Interviewer: The target is NTP pyrophosphohydrolase, with the sequence MSTKQLDMSVTPRIVSSTDVFSGPIFTVKDVRIALRTKDGDDVTIRRQLIDHAPAVILLPHDTERDLYLVEKEYRVGRNGYVMGVPAGLIDAEEDPRHAMLRELREETSVVADDYDVIEAAQCYSSEGMTNEMAYTYVLDLHKWHYEQQDLDPDEYVSYRWVDWDELTTCGIREAHSFIAIQCEQMRRMRAGR

The starting minibinder is DDDEDWIELNKLFIQAFQLQNKFRAEGKDADSPEFKEIFKLLSKGIPESIEKIRKLIEELLKQ

Computed backbone of the complex, before any changes:
Amino acid sequence: MSTKQLDMSVTPRIVSSTDVFSGPIFTVKDVRIALRTKDGDDVTIRRQLIDHAPAVILLPHDTERDLYLVEKEYRVGRNGYVMGVPAGLIDAEEDPRHAMLRELREETSVVADDYDVIEAAQCYSSEGMTNEMAYTYVLDLHKWHYEQQDLDPDEYVSYRWVDWDELTTCGIREAHSFIAIQCEQMRRMRAGR
Amino acid sequence: DDDEDWIELNKLFIQAFQLQNKFRAEGKDADSPEFKEIFKLLSKGIPESIEKIRKLIEELLKQ
Repeated sequence: MSTKQLDMSVTPRIVSSTDVFSGPIFTVKDVRIALRTKDGDDVTIRRQLIDHAPAVILLPHDTERDLYLVEKEYRVGRNGYVMGVPAGLIDAEEDPRHAMLRELREETSVVADDYDVIEAAQCYSSEGMTNEMAYTYVLDLHKWHYEQQDLDPDEYVSYRWVDWDELTTCGIREAHSFIAIQCEQMRRMRAGR
Repeated sequence: DDDEDWIELNKLFIQAFQLQNKFRAEGKDADSPEFKEIFKLLSKGIPESIEKIRKLIEELLKQ
């Protein structure tokens, strides 16, 4: 019996994919994949996939005041209200940078008037179980405004502007938020800030 | 209560932000020591600073 070594030059082939749960955020698929062996045979493996839309994650930076916008929101993975940075889903056919600005406005009422976009990362959230691609940005806001003039204070209760020291000590444990903060740390170091 | 202090600090930030923009539009000093102290205190989220922030805003409103 030959040793079953995979021929990794041959692209794996999805043999079947069945939706086993569909919710408002993601679908769970039960997937069978054919992998080619060096002997020319196929072996079939079984995996579960969380099929998830791509996301934007952004660290907004008020460059005049040197403050960052953080949020406090319920996260089911921790069953609690946790600190993070603004994030949202990218719509079908939507450019990630357009999605970033749209999500900022929709979630926080912040409208960017004069800004720079820094691409911090583009990476899978957990490619062993999900295809979610995360587009992570730092957004330098040089000029901005609130979209609504009579903002309901309760609409802002989940968001607060913090300085760098608070941002790095406020208990953020979300991976893409860490990536944005590390990108900003390197930027601050290079700028002598 | 942490939730009420979080809400009040956010209200004060909005007030200070809008006041600073109004000063800038009117040609007043939007970069005064009072504004700098307000945003420094707000960024720390320390509830004991709420009354100091209110007082600084009151001083600016008299200008």

Designer: All structures and changes in binding here are computed, not measured.

Interviewer: The binder's L42, in helix 2, only grazes the target's R160 and W161. Does L42P loosen the binder's hold?

Designer: Yes, the predicted hold is greatly reduced, and no reliable bound arrangement emerges. Since leucine contributes little contact, the likelier cause is proline disrupting the helix.

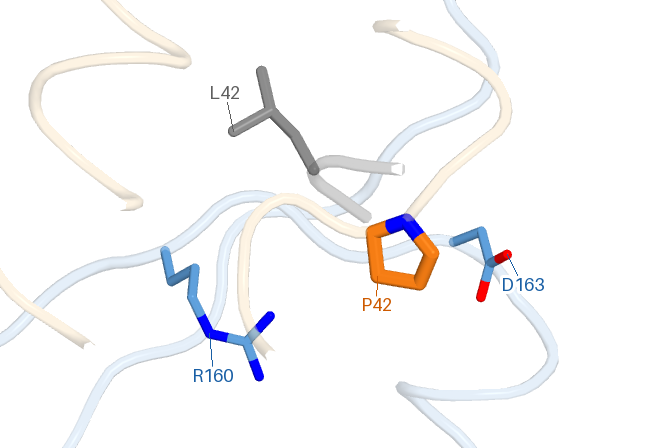
L42P overlaid on the starting pose, with the old side chain gray, the new one orange, and target R160 and D163 blue. Throughout, dashed lines are the polar contacts of just the one model drawn; the discussion ignores those that don't recur across predictions.

Interviewer: Next door, binder S43 rests against target V162 and hydrogen-bonds to D163. Is S43G deleterious to binding?

Designer: Yes, it is predicted to be strongly deleterious, leaving the binder's placement uncertain. This particular interface may depend on serine's hydrogen bond. The start remains the working design.

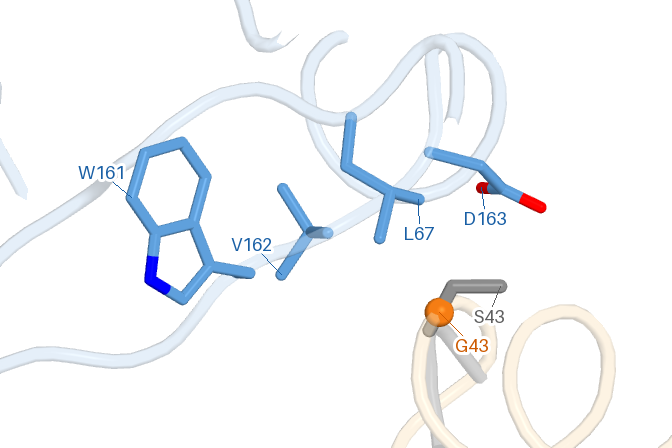
S43G overlaid on the starting pose, near target L67, V162 and D163.

Interviewer: In helix 1, binder F17 lies against target R65, W144 and Y146. What is the impact on binding strength of F17Y together with L42V, at that lightly engaged position?

Designer: Predicted binding strength increases, and both replacements enter the working design. Y17 keeps the ring's contacts and adds a hydrogen bond to the backbone of target W144, while V42 remains peripheral. Some contacts go, including binder S43's hydrogen bond to target D163. The new hydroxyl plausibly helps, but neither replacement is seen alone.

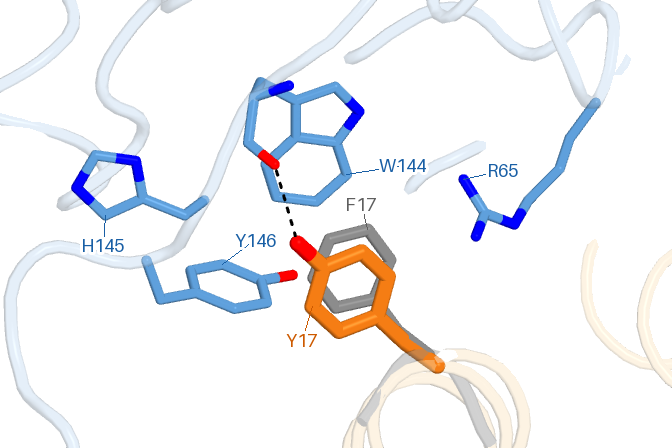
F17Y among target R65, W144, H145 and Y146.

Interviewer: Binder I7 touches target V157. Which way does affinity move with I7L plus Y17Q, which replaces that tyrosine?

Designer: Sharply downward in the prediction, with no trustworthy complex. Losing the ring beside target W144 and Y146 is a plausible cause, though leucine may also fit poorly.

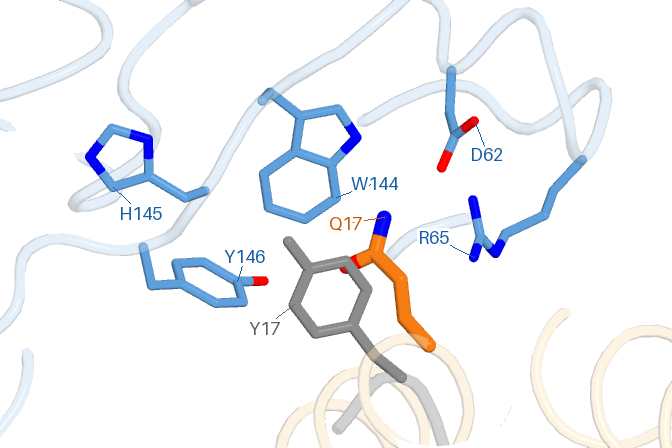
Y17Q beside target R65, W144 and Y146.

Interviewer: Binder R24 forms a salt bridge with target E64 but sits near the positive R65, while D31, in the binder's loop, is near the negative E64. Does R24I with D31S reduce affinity?

Designer: Yes, it greatly reduces predicted affinity, and the docking becomes unclear. Losing the salt bridge may outweigh any relief from repulsion, but the effects cannot be separated.

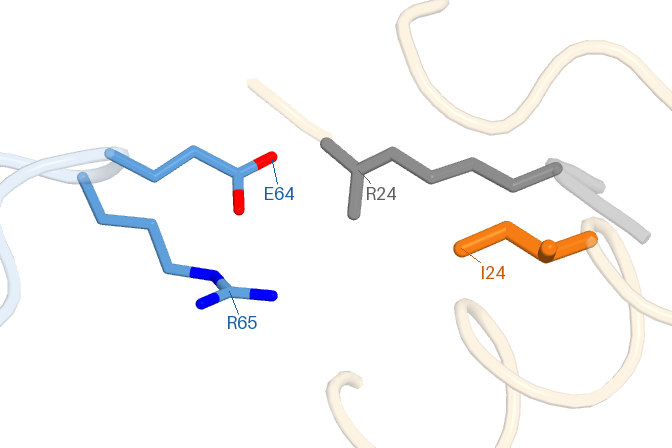
R24I near target E64 and R65.

Interviewer: Binder S43 now contacts target L67, V162 and D163, and its backbone hydrogen-bonds to R160. Should S43T count as a gain of binding?

Designer: No, it is predicted to lose binding. Threonine keeps only the L67 and V162 contacts, and binder W6 loses its packing against target V157. A branched side chain may be awkward where helix 2 approaches so closely.

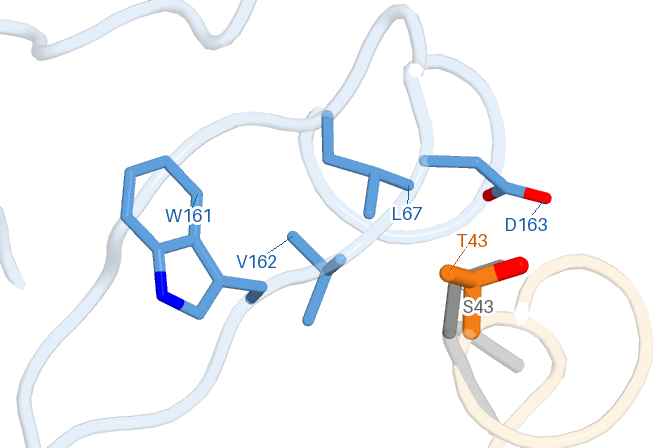
S43T beside target L67, V162 and D163.

Interviewer: Binder Q20 hydrogen-bonds to target R65, and I7 still meets target V157. Does I7V with Q20I weaken the hold?

Designer: Yes, the modelled hold is far weaker, with no dependable binding geometry. Isoleucine's side chain cannot hydrogen-bond, and valine has less reach, so either could contribute.

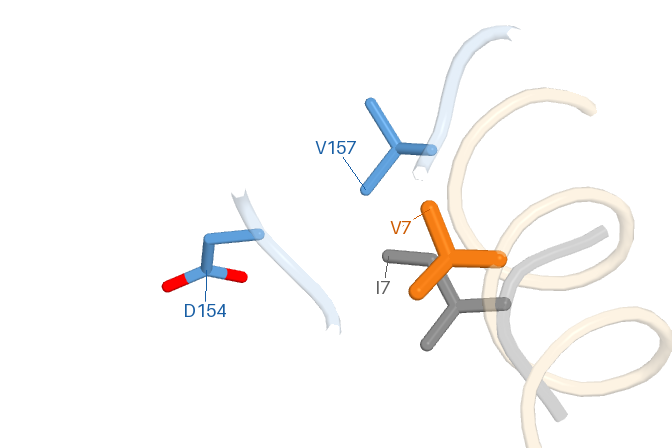
I7V near target D154 and V157.

Interviewer: Binder N10, in helix 1, hydrogen-bonds to the backbone of target Y156. Is N10S deleterious?

Designer: No, it is predicted to be highly advantageous and joins the working design. Serine keeps that bond, adds another to the backbone of target Y159, and touches V157. Binder D3 gains a salt bridge with target K72, and W6 gains target V70 and E71. In exchange, W6 stops packing against V157, and binder Y17 loses its R65 contact and W144 hydrogen bond. The shorter side chain probably lets the helix settle closer to the target's strand.

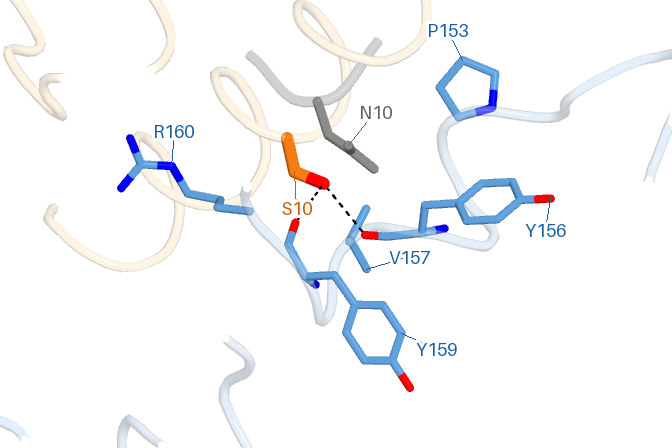
N10S alongside target Y156, V157 and Y159.

Interviewer: Binder I14 nestles among target Y146, L151, P153 and Y156, while F39, in helix 2, leans on target R65. How does I14Q with F39A affect binding strength?

Designer: Computed binding strength decreases steeply, and the candidate has no convincing placement. A polar group in a hydrophobic pocket and the loss of a ring could both be costly.

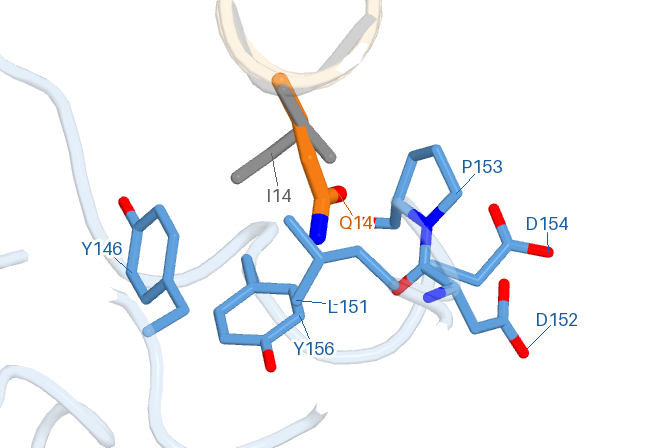
I14Q overlaid on the working design's pose, among target Y146, L151, P153 and Y156.

Interviewer: Binder S10 bonds to the target backbone at Y156 and Y159, and S43 now shares a backbone-to-backbone hydrogen bond with target D163. Where does affinity go with S10W plus S43K?

Designer: Far downward, as predicted, and how the chains meet is unresolved. Both sites lie close to the target's backbone, so one or both may lack room for bulk.

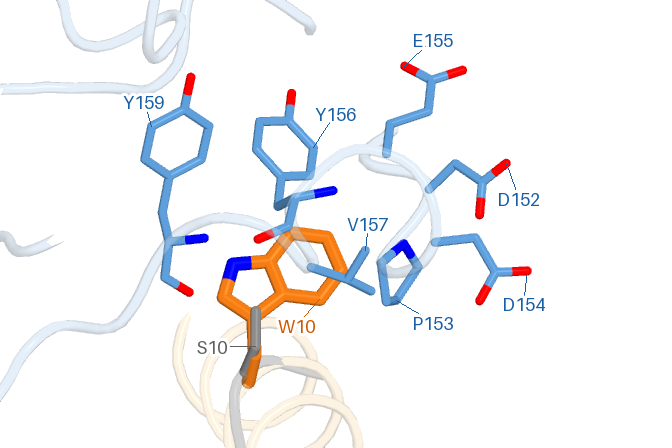
S10W overlaid on the working design's pose, near target Y156, V157 and Y159.

Interviewer: Binder W6 sits among target V70, E71, K72, M83 and S158 through R160, and hydrogen-bonds to the backbone of V157. Does W6F reduce affinity?

Designer: Yes, it reduces predicted affinity. Phenylalanine keeps most of the packing but loses V70 and the hydrogen bond. Binder F13 also loses target W144, and Y17 loses a hydrogen bond to the backbone of target Y146. Tryptophan's larger ring and NH donor likely both help seat the helix.

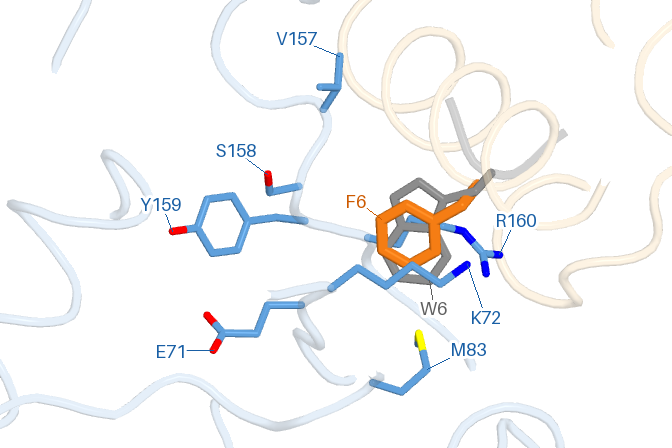
W6F among target K72, M83, V157 and R160.

Interviewer: Binder Q18, in helix 1, touches target L151 and hydrogen-bonds to its backbone. Is Q18V a gain-of-binding candidate?

Designer: No, it is expected to lose binding heavily, with no credible bound structure. Valine is shorter and nonpolar, which suggests that glutamine's reach to this target loop matters.

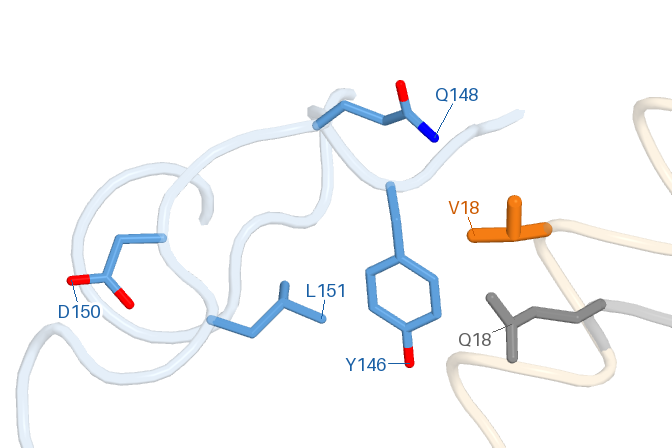
Q18V near target Y146, D150 and L151.

Interviewer: Binder F39 still rests on target R65. Does F39K reduce the hold?

Designer: Yes, the predicted hold drops greatly, and the binder's position is in doubt. An aromatic face suits arginine, whereas lysine would probably repel it.

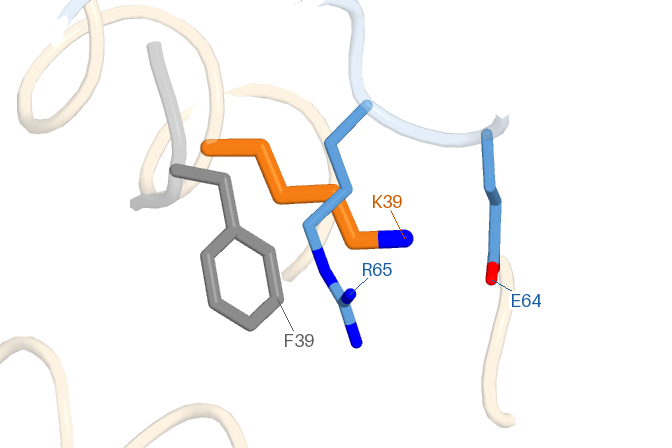
F39K overlaid on the working design's pose, beside target E64 and R65.

Interviewer: Binder D3 pairs with target K72, and F13 lies against target W144 and W161. Is D3T with F13L deleterious?

Designer: Yes, severely so in the prediction, which yields no well-defined complex. The missing charge, the missing ring or both may be responsible.

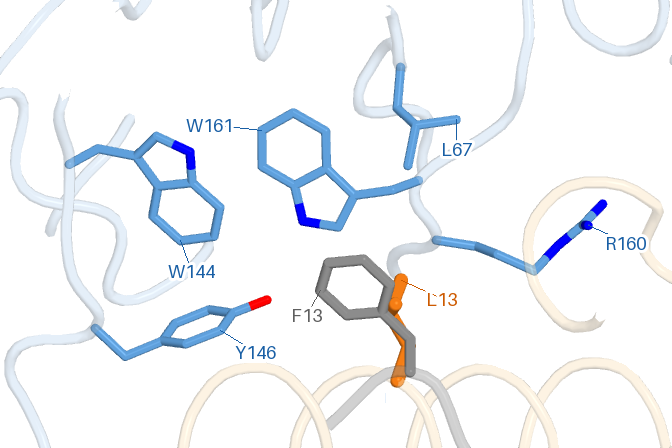
F13L among target W144, Y146 and W161.

Interviewer: Binder L9, in helix 1, contacts target R160. What does L9V do to binding strength?

Designer: Modelled binding strength decreases. Valine still reaches R160, but binder W6 loses target V70, and S10 loses its bond to target Y156. The shorter, less helix-friendly residue may shift its neighbours.

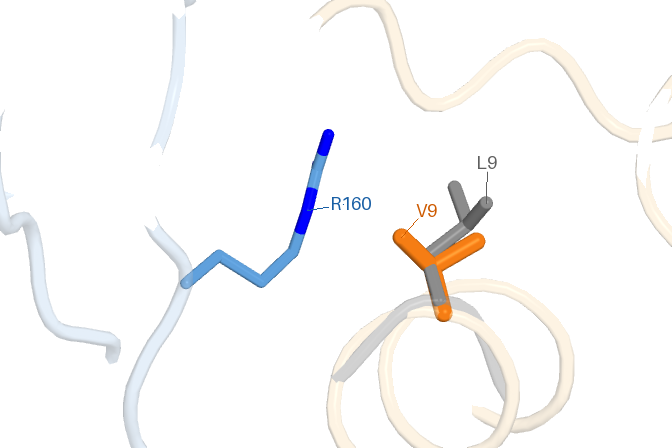
L9V beside target R160.

Interviewer: Binder S43 still touches target L67, V162 and D163, with its backbone bonded to that of D163. Which way does affinity move with S43G in this background?

Designer: Upward, by prediction, so it enters the working design. Glycine keeps the backbone bond but gives up the packing. Binder V42 also loses its backbone hydrogen bond to target R160, and K44 its salt bridge with target D163, so the contacts do not explain the gain. The same replacement ranks far worse in the starting design, perhaps because the link to D163 there relies on serine's side chain.

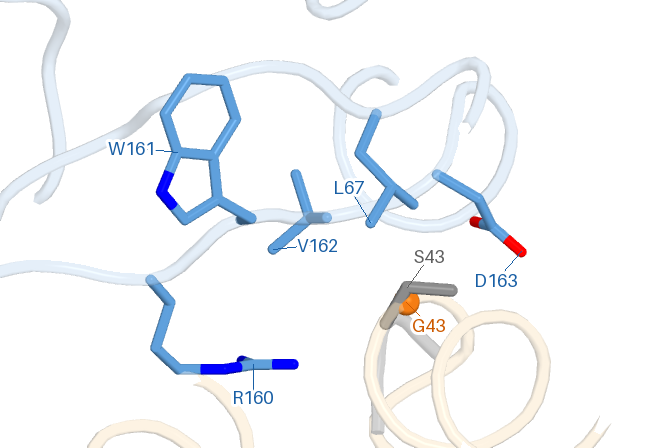
S43G near target L67, R160, V162 and D163.

Interviewer: Binder I14 occupies the pocket formed by target Y146, L151, P153 and Y156. Does I14W reduce affinity?

Designer: Yes, it sharply reduces computed affinity, and no reliable fit appears. Tryptophan is hydrophobic but probably too large for this pocket.

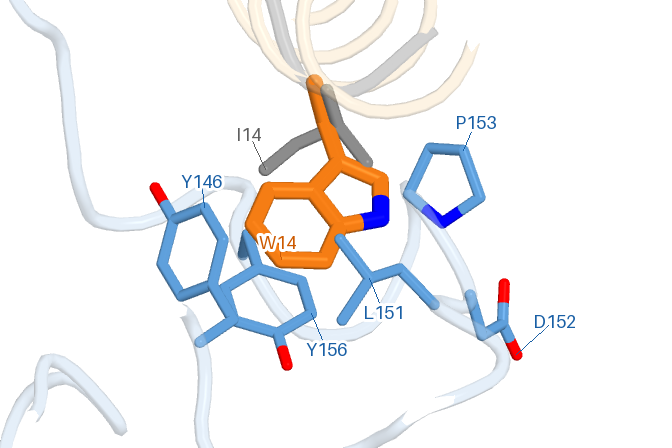
I14W overlaid on the working design's pose, among target Y146, L151, P153 and Y156.

Interviewer: Binder K11 touches target P153 and V157 and forms a salt bridge with D154, while Q18 bonds to target L151. Does K11R with Q18D gain binding?

Designer: No, it is predicted to lose a great deal, with the binding mode unsettled. Arginine keeps the charge but is bulkier, while aspartate is shorter than glutamine and lacks its hydrogen-bond donor. Either could be the cause.

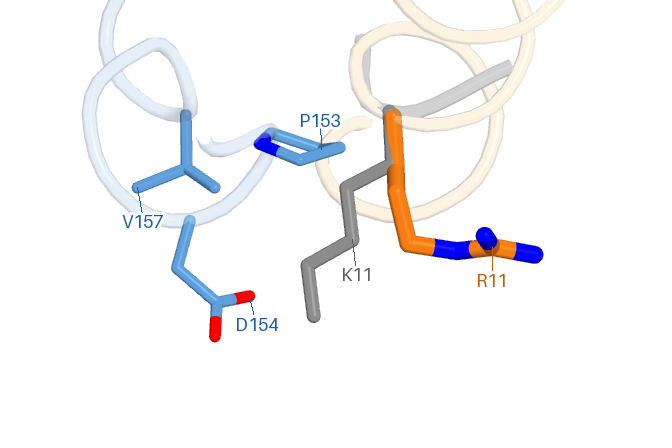
K11R overlaid on the working design's pose, near target P153, D154 and V157.

Interviewer: Which candidate ranks best overall?

Designer: The one carrying N10S, F17Y, L42V and S43G. It is predicted to bind far better than the start, with a confidently modelled interface. Its sequence is DDDEDWIELSKLFIQAYQLQNKFRAEGKDADSPEFKEIFKLVGKGIPESIEKIRKLIEELLKQ

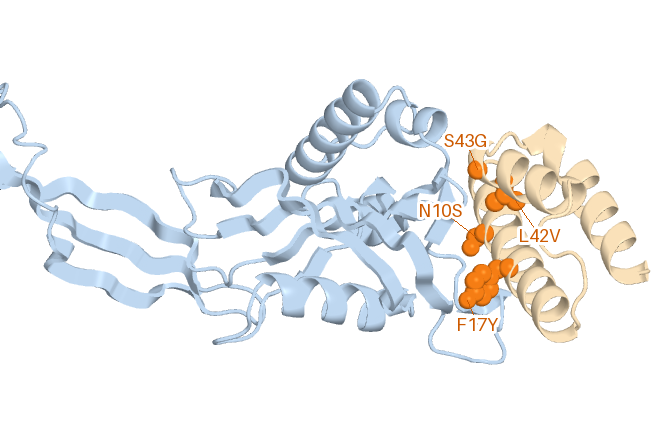
The whole final complex, with the target pale blue, the binder pale orange, and side chains that differ from the start as orange spheres.

Interviewer: What does this target want from a binder?

Designer: The predictions favor an interface carried mainly by helix 1. They prefer tryptophan at binder position 6, for packing and a backbone hydrogen bond, leucine at 9, and a small serine at 10 against the target's backbone. Isoleucine suits the pocket at 14, and glutamine at 18 reaches target L151. Aromatic rings at 13 and 17 cover target W144 and Y146, while binder D3, K11 and Q20 supply polar links, though evidence for these positions comes only from paired replacements.

On helix 2, they favor phenylalanine at 39 against target R65 and a very small residue at 43, with glycine preferred only in the later background. They disfavor proline within that helix, positive charge at 39, extra bulk at close approaches, and removing side chains that hydrogen-bond to the target's backbone.